Side-chain swaps in a minibinder against an addiction module antidote protein

The target was an addiction module antidote protein from Burkholderiales, possibly a single domain of it: MKHTDWLNNKLKDDNFAAQYLTQAAQDLEPAVFIAALRHVVDARGGLAKVADVGNLSKASLYKAIPHSGQGNPTARTMFAALRASGLNLTFSAATQ

The starting design was a 64-residue minibinder: MTAEEKAIFKGAYVLLKRNGLSEEEIKEIKENFEDYVPKFEDEFEELIKELKKKKKKKKKKKKQ

Modelled complex:
Amino acid sequence: MKHTDWLNNKLKDDNFAAQYLTQAAQDLEPAVFIAALRHVVDARGGLAKVADVGNLSKASLYKAIPHSGQGNPTARTMFAALRASGLNLTFSAATQ
Amino acid sequence: MTAEEKAIFKGAYVLLKRNGLSEEEIKEIKENFEDYVPKFEDEFEELIKELKKKKKKKKKKKKQ
């Protein structure tokens, strides 16, 4: 946890944050993406901004997107976190 | 690695890939990531130089 200052600083950059989440999403373990999303949120407005954007409580967000990645956020929560962080989703076809 | 540790390493991955390290070089750093964390915080350019030196040291050790 305390070894994340360099990451938080880098995540303020739009392109780095997008690449970071893209890399985390490629891990088959969903907890990795959830933890990565929490770092992006922390660097880009915090849970307070997500709560405001998504009309959600901070308490629910702490449980849904914890640093451990051990949460089960709804799609609405995930989209609110991305919107609050200034990020868009794009999709590409998987290769076989 | 835990999911939390993996998520932190994804940031290191992006930085290392941007600096021209191969997937194999990055995998070696992942396996020893605790040793590299302070340099990500303090001296990234020095970290890159040391990783290239470590690659050369490993090549010499393999020749022995």

The site was mostly helical. The target's N-terminal stretch offered His3, Thr4, Trp6, Leu7 and Lys10, and further along came aromatic Phe16 and Tyr20, acidic Asp27 and Glu29, and small nonpolar residues around Val32. The binder lay against this surface mainly through its first helix. Every gain, loss or lack of change below was estimated by computation rather than measured, as was every structure. Each mutant was made from, and compared with, the best design so far.

Swapping isoleucine 8 to phenylalanine, in the binder's first helix, reduced predicted binding. Isoleucine had rested on target Thr4, whereas the ring leaned on His3 and Trp6, apparently a poor exchange in this setting.

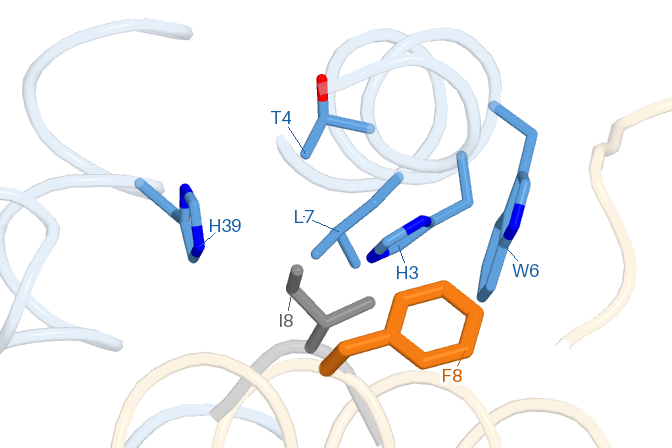
Isoleucine 8 to phenylalanine, with the old side chain gray, the new one orange, and target His3, Thr4, Trp6, Leu7 and His39 blue. Throughout, dashed lines are the polar contacts of just the one model drawn; only those that persist from model to model count as bonds in the text.

Combining isoleucine 8 to phenylalanine with phenylalanine 9 to leucine and leucine 15 to phenylalanine improved predicted binding. Binder Phe8 now lay against target His3, Thr4, Leu7 and His39. Position 9 made no lasting contact either way, while binder Phe15 kept leucine's partners, target Trp6, Lys10 and Phe16. A ring plausibly suited those aromatic neighbors, but no single swap could take the credit. All three were carried forward.

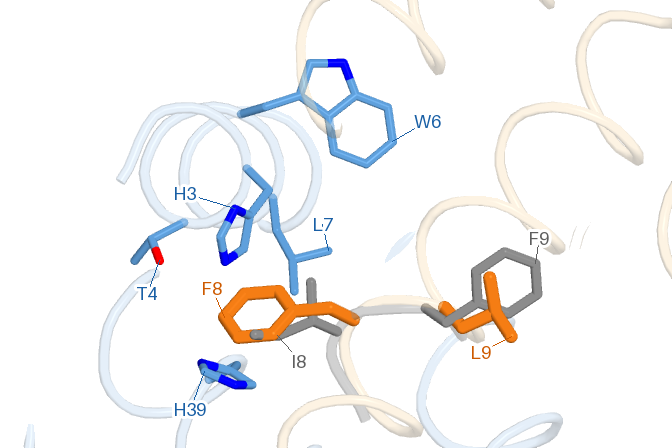
Isoleucine 8 to phenylalanine and phenylalanine 9 to leucine, with target His3, Thr4, Trp6, Leu7 and His39.

Predicted binding was reduced by alanine 12 to methionine. This first-helix alanine had grazed target Trp6. Methionine found no stable partner, and binder Asn32 lost its backbone hydrogen bond to target His3, suggesting that the bulk disturbed the nearby fit.

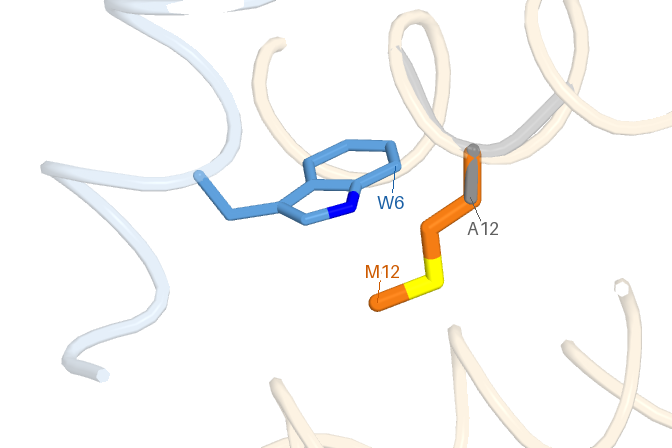
Alanine 12 to methionine, with target Trp6.

A mutant carrying phenylalanine 8 to tyrosine, tyrosine 13 to serine and phenylalanine 15 to aspartate had greatly reduced predicted binding. The binder could not be placed reliably, so its new contacts were unknown. Putting a charge between target Trp6 and Phe16 may have been costly, as may adding a hydroxyl at position 8 or removing the ring that met target Gln23.

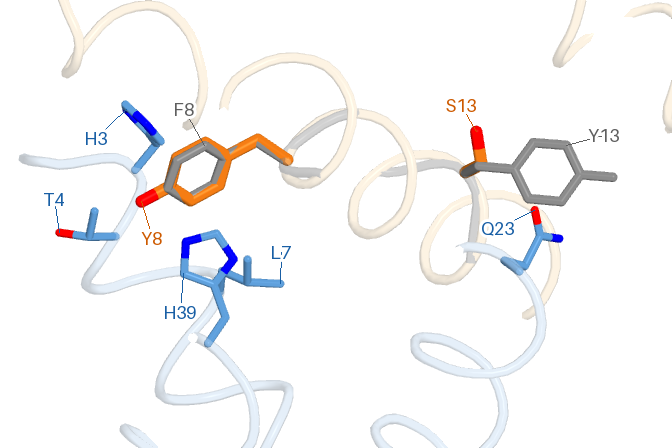
Phenylalanine 8 to tyrosine and tyrosine 13 to serine, with target His3, Thr4, Leu7, Gln23 and His39.

Arginine 18 to glutamine, in the first helix, left predicted binding essentially unchanged. Glutamine gave up the salt bridge to target Asp13 but still touched Phe16 and hydrogen-bonded to Gln19. The bridge was perhaps dispensable, or offset by a new one between binder Glu34 and target Lys2. Arginine stayed.

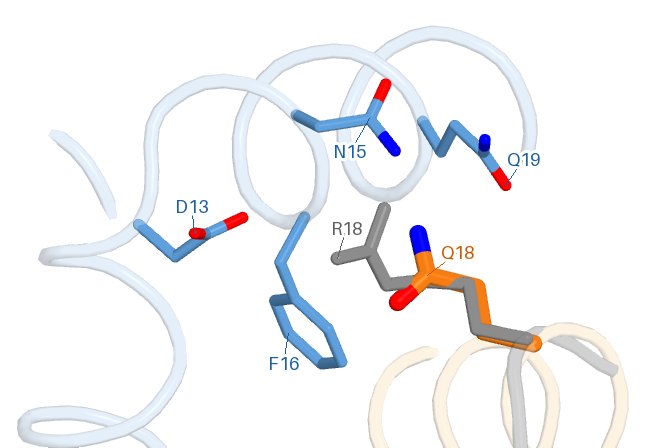
Arginine 18 to glutamine, with target Asp13, Asn15, Phe16 and Gln19.

In the second helix, glutamate 31 to arginine improved predicted binding and was kept. Glutamate had made a backbone hydrogen bond with target Lys2, while arginine only brushed that residue and shared its charge. These contacts did not explain the gain.

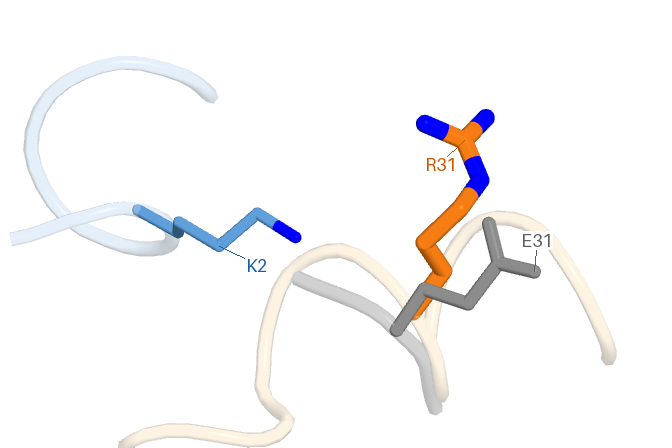
Glutamate 31 to arginine, with target Lys2.

Together, phenylalanine 8 to glutamate, isoleucine 29 to arginine and aspartate 35 to asparagine sharply reduced predicted binding. Binder Glu8 replaced the ring's broad packing with just a backbone hydrogen bond to target His3. Position 29 lost target Trp6, and loop position 35 lost target Met1, Lys2 and His3. Charging two nonpolar contact positions was a likely cause, though the swaps were not tested separately.

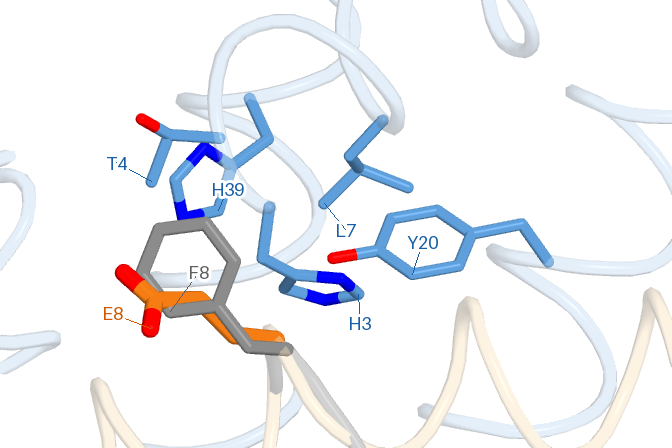
Phenylalanine 8 to glutamate, with target His3, Thr4, Leu7, Tyr20 and His39.

With phenylalanine 33 to asparagine, in the second helix, predicted binding was reduced. Both side chains touched target His3 and Trp6, but binder Phe8 shifted from target Thr4, Leu7 and His39 toward Trp6. The ring at position 33 may therefore have helped seat Phe8.

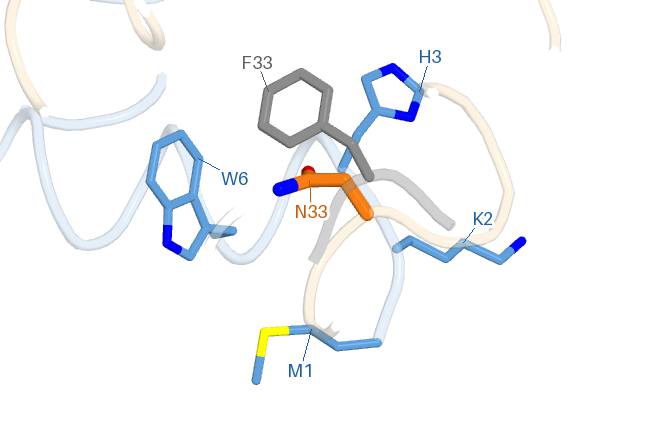
Phenylalanine 33 to asparagine, with target Met1, Lys2, His3 and Trp6.

Changing arginine 31 to tyrosine reduced predicted binding. Tyrosine lay more fully against target Lys2 than arginine had, so closer contact again failed to account for the preference here.

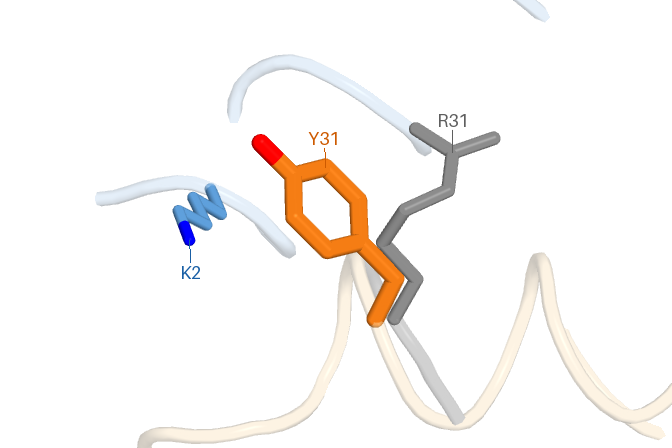
Arginine 31 to tyrosine, with target Lys2.

The swap of isoleucine 29 to tyrosine greatly reduced predicted binding. Isoleucine had met target Trp6 from the second helix, but tyrosine held no consistent contact. Binder Glu28 also lost its hydrogen bond to that tryptophan, and binder Phe8 left target Thr4 and His39. The larger side chain probably did not fit.

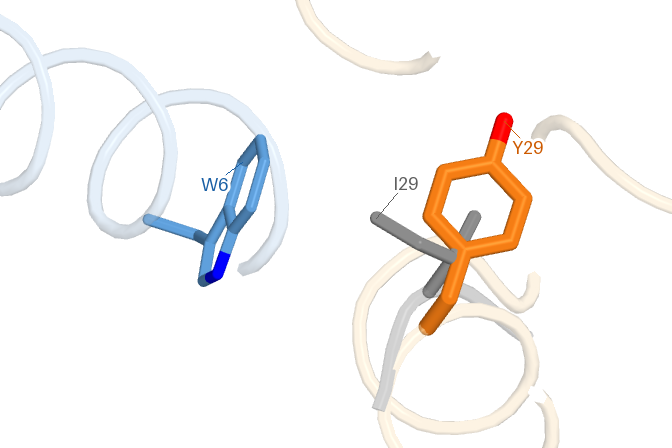
Isoleucine 29 to tyrosine, with target Trp6.

For phenylalanine 15 to methionine, predicted binding was much reduced. Methionine reached the same target residues, Trp6, Lys10 and Phe16, but binder Phe8 lost target Thr4 and His39, and binder Arg18 lost target Asn15. A flexible chain seemingly could not brace the helix as a flat, rigid ring did.

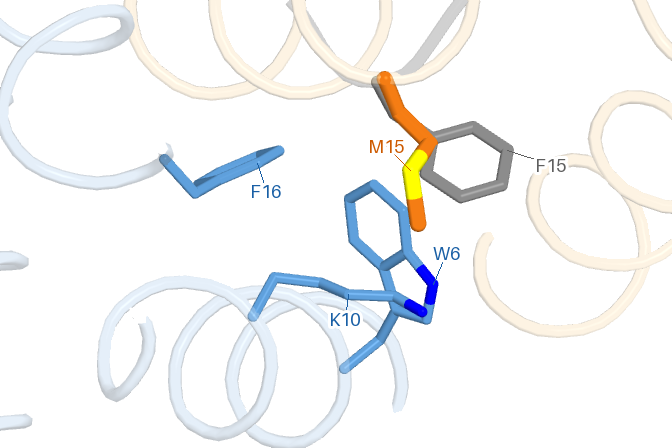
Phenylalanine 15 to methionine, with target Trp6, Lys10 and Phe16.

Tyrosine 36 to leucine, in the loop after the second helix, improved predicted binding, and this mutant became the best design so far. Both residues rested on target His3. The smaller leucine may have fitted more comfortably, although the contacts showed no difference.

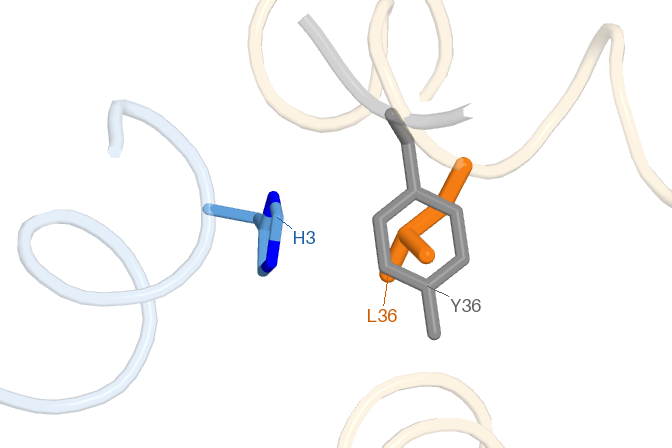
Tyrosine 36 to leucine, with target His3.

Repeated in this new background, phenylalanine 33 to asparagine greatly reduced predicted binding. Asparagine kept target His3 but this time lost Trp6, and binder Phe8 again slid off target Thr4, Leu7 and His39. This supported the idea that the two binder rings worked together.

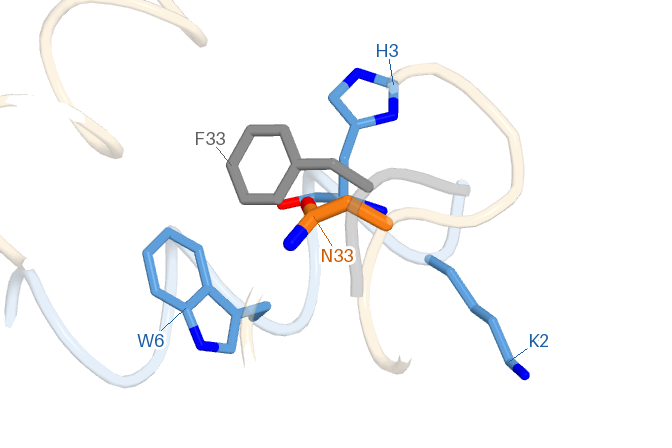
Phenylalanine 33 to asparagine, with target Lys2, His3 and Trp6.

Predicted binding was reduced by lysine 17 to valine, in the first helix. Lysine had no persistent target partner, and valine merely skimmed target Gln19. The contacts offered little explanation, but valine's branching near the backbone suits helices poorly and may have mattered.

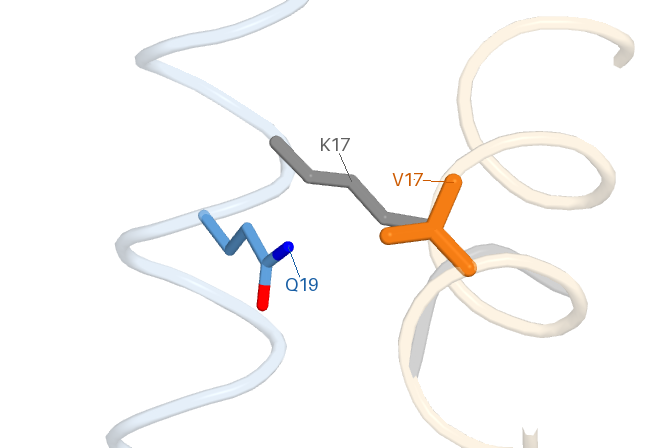
Lysine 17 to valine, with target Gln19.

Shortening the binder's lysine 10 to alanine reduced predicted binding. The lysine had stretched across target Tyr20, Ala24 and Val32 and formed a salt bridge with Asp27. Alanine reached only Tyr20, so lost packing and lost charge could both have contributed.

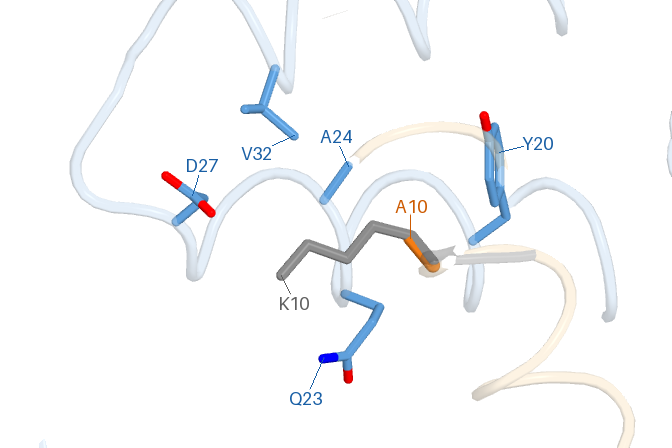
Binder lysine 10 to alanine, with target Tyr20, Gln23, Ala24, Asp27 and Val32.

In the loop, leucine 36 to isoleucine reduced predicted binding. Both isomers touched target His3, and binder Asp35 even gained a hydrogen bond to it. The contacts left the loss unexplained, though side-chain shape was a possible cause.

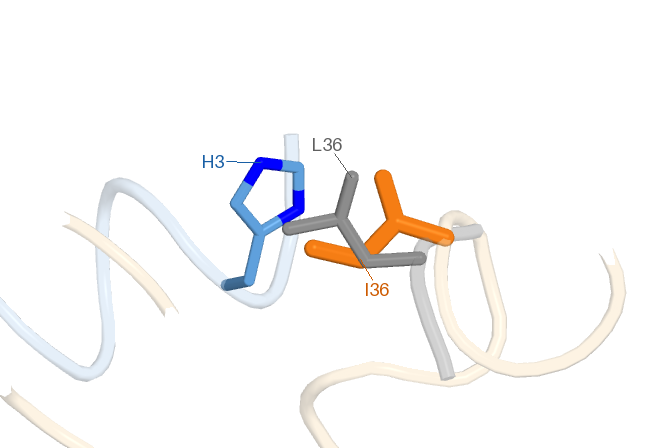
Leucine 36 to isoleucine, with target His3.

The best design overall carried isoleucine 8 to phenylalanine, phenylalanine 9 to leucine, leucine 15 to phenylalanine, glutamate 31 to arginine and tyrosine 36 to leucine. Its predicted binding was greatly improved over the start, and its interface was modelled with confidence. Its sequence was: MTAEEKAFLKGAYVFLKRNGLSEEEIKEIKRNFEDLVPKFEDEFEELIKELKKKKKKKKKKKKQ

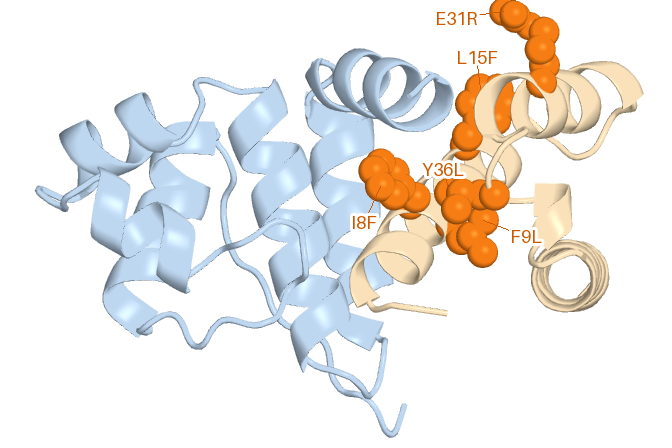
The whole final complex, with the target pale blue, the binder pale orange and side chains that differ from the start as orange spheres.

Against this target, the predictions favored a well-fitted nonpolar cluster around target His3 and Trp6, built from binder phenylalanines at positions 8, 15 and 33 and a compact isoleucine at 29. Phe8 appeared to need its neighbors, since it was unfavorable when introduced alone. The predictions also favored leucine at binder position 36 and a long, positive side chain at 10, reaching target Asp27. Position 18 accepted arginine or glutamine, while 31 did best with arginine, for unclear reasons.

The predictions argued against charged or small polar residues in the cluster, methionine in place of the ring at 15, extra bulk at 12 or 29, and branching near the backbone at 17 or 36. Several disfavored swaps kept their own contacts while displacing binder Phe8, so a swap was best judged across the whole interface.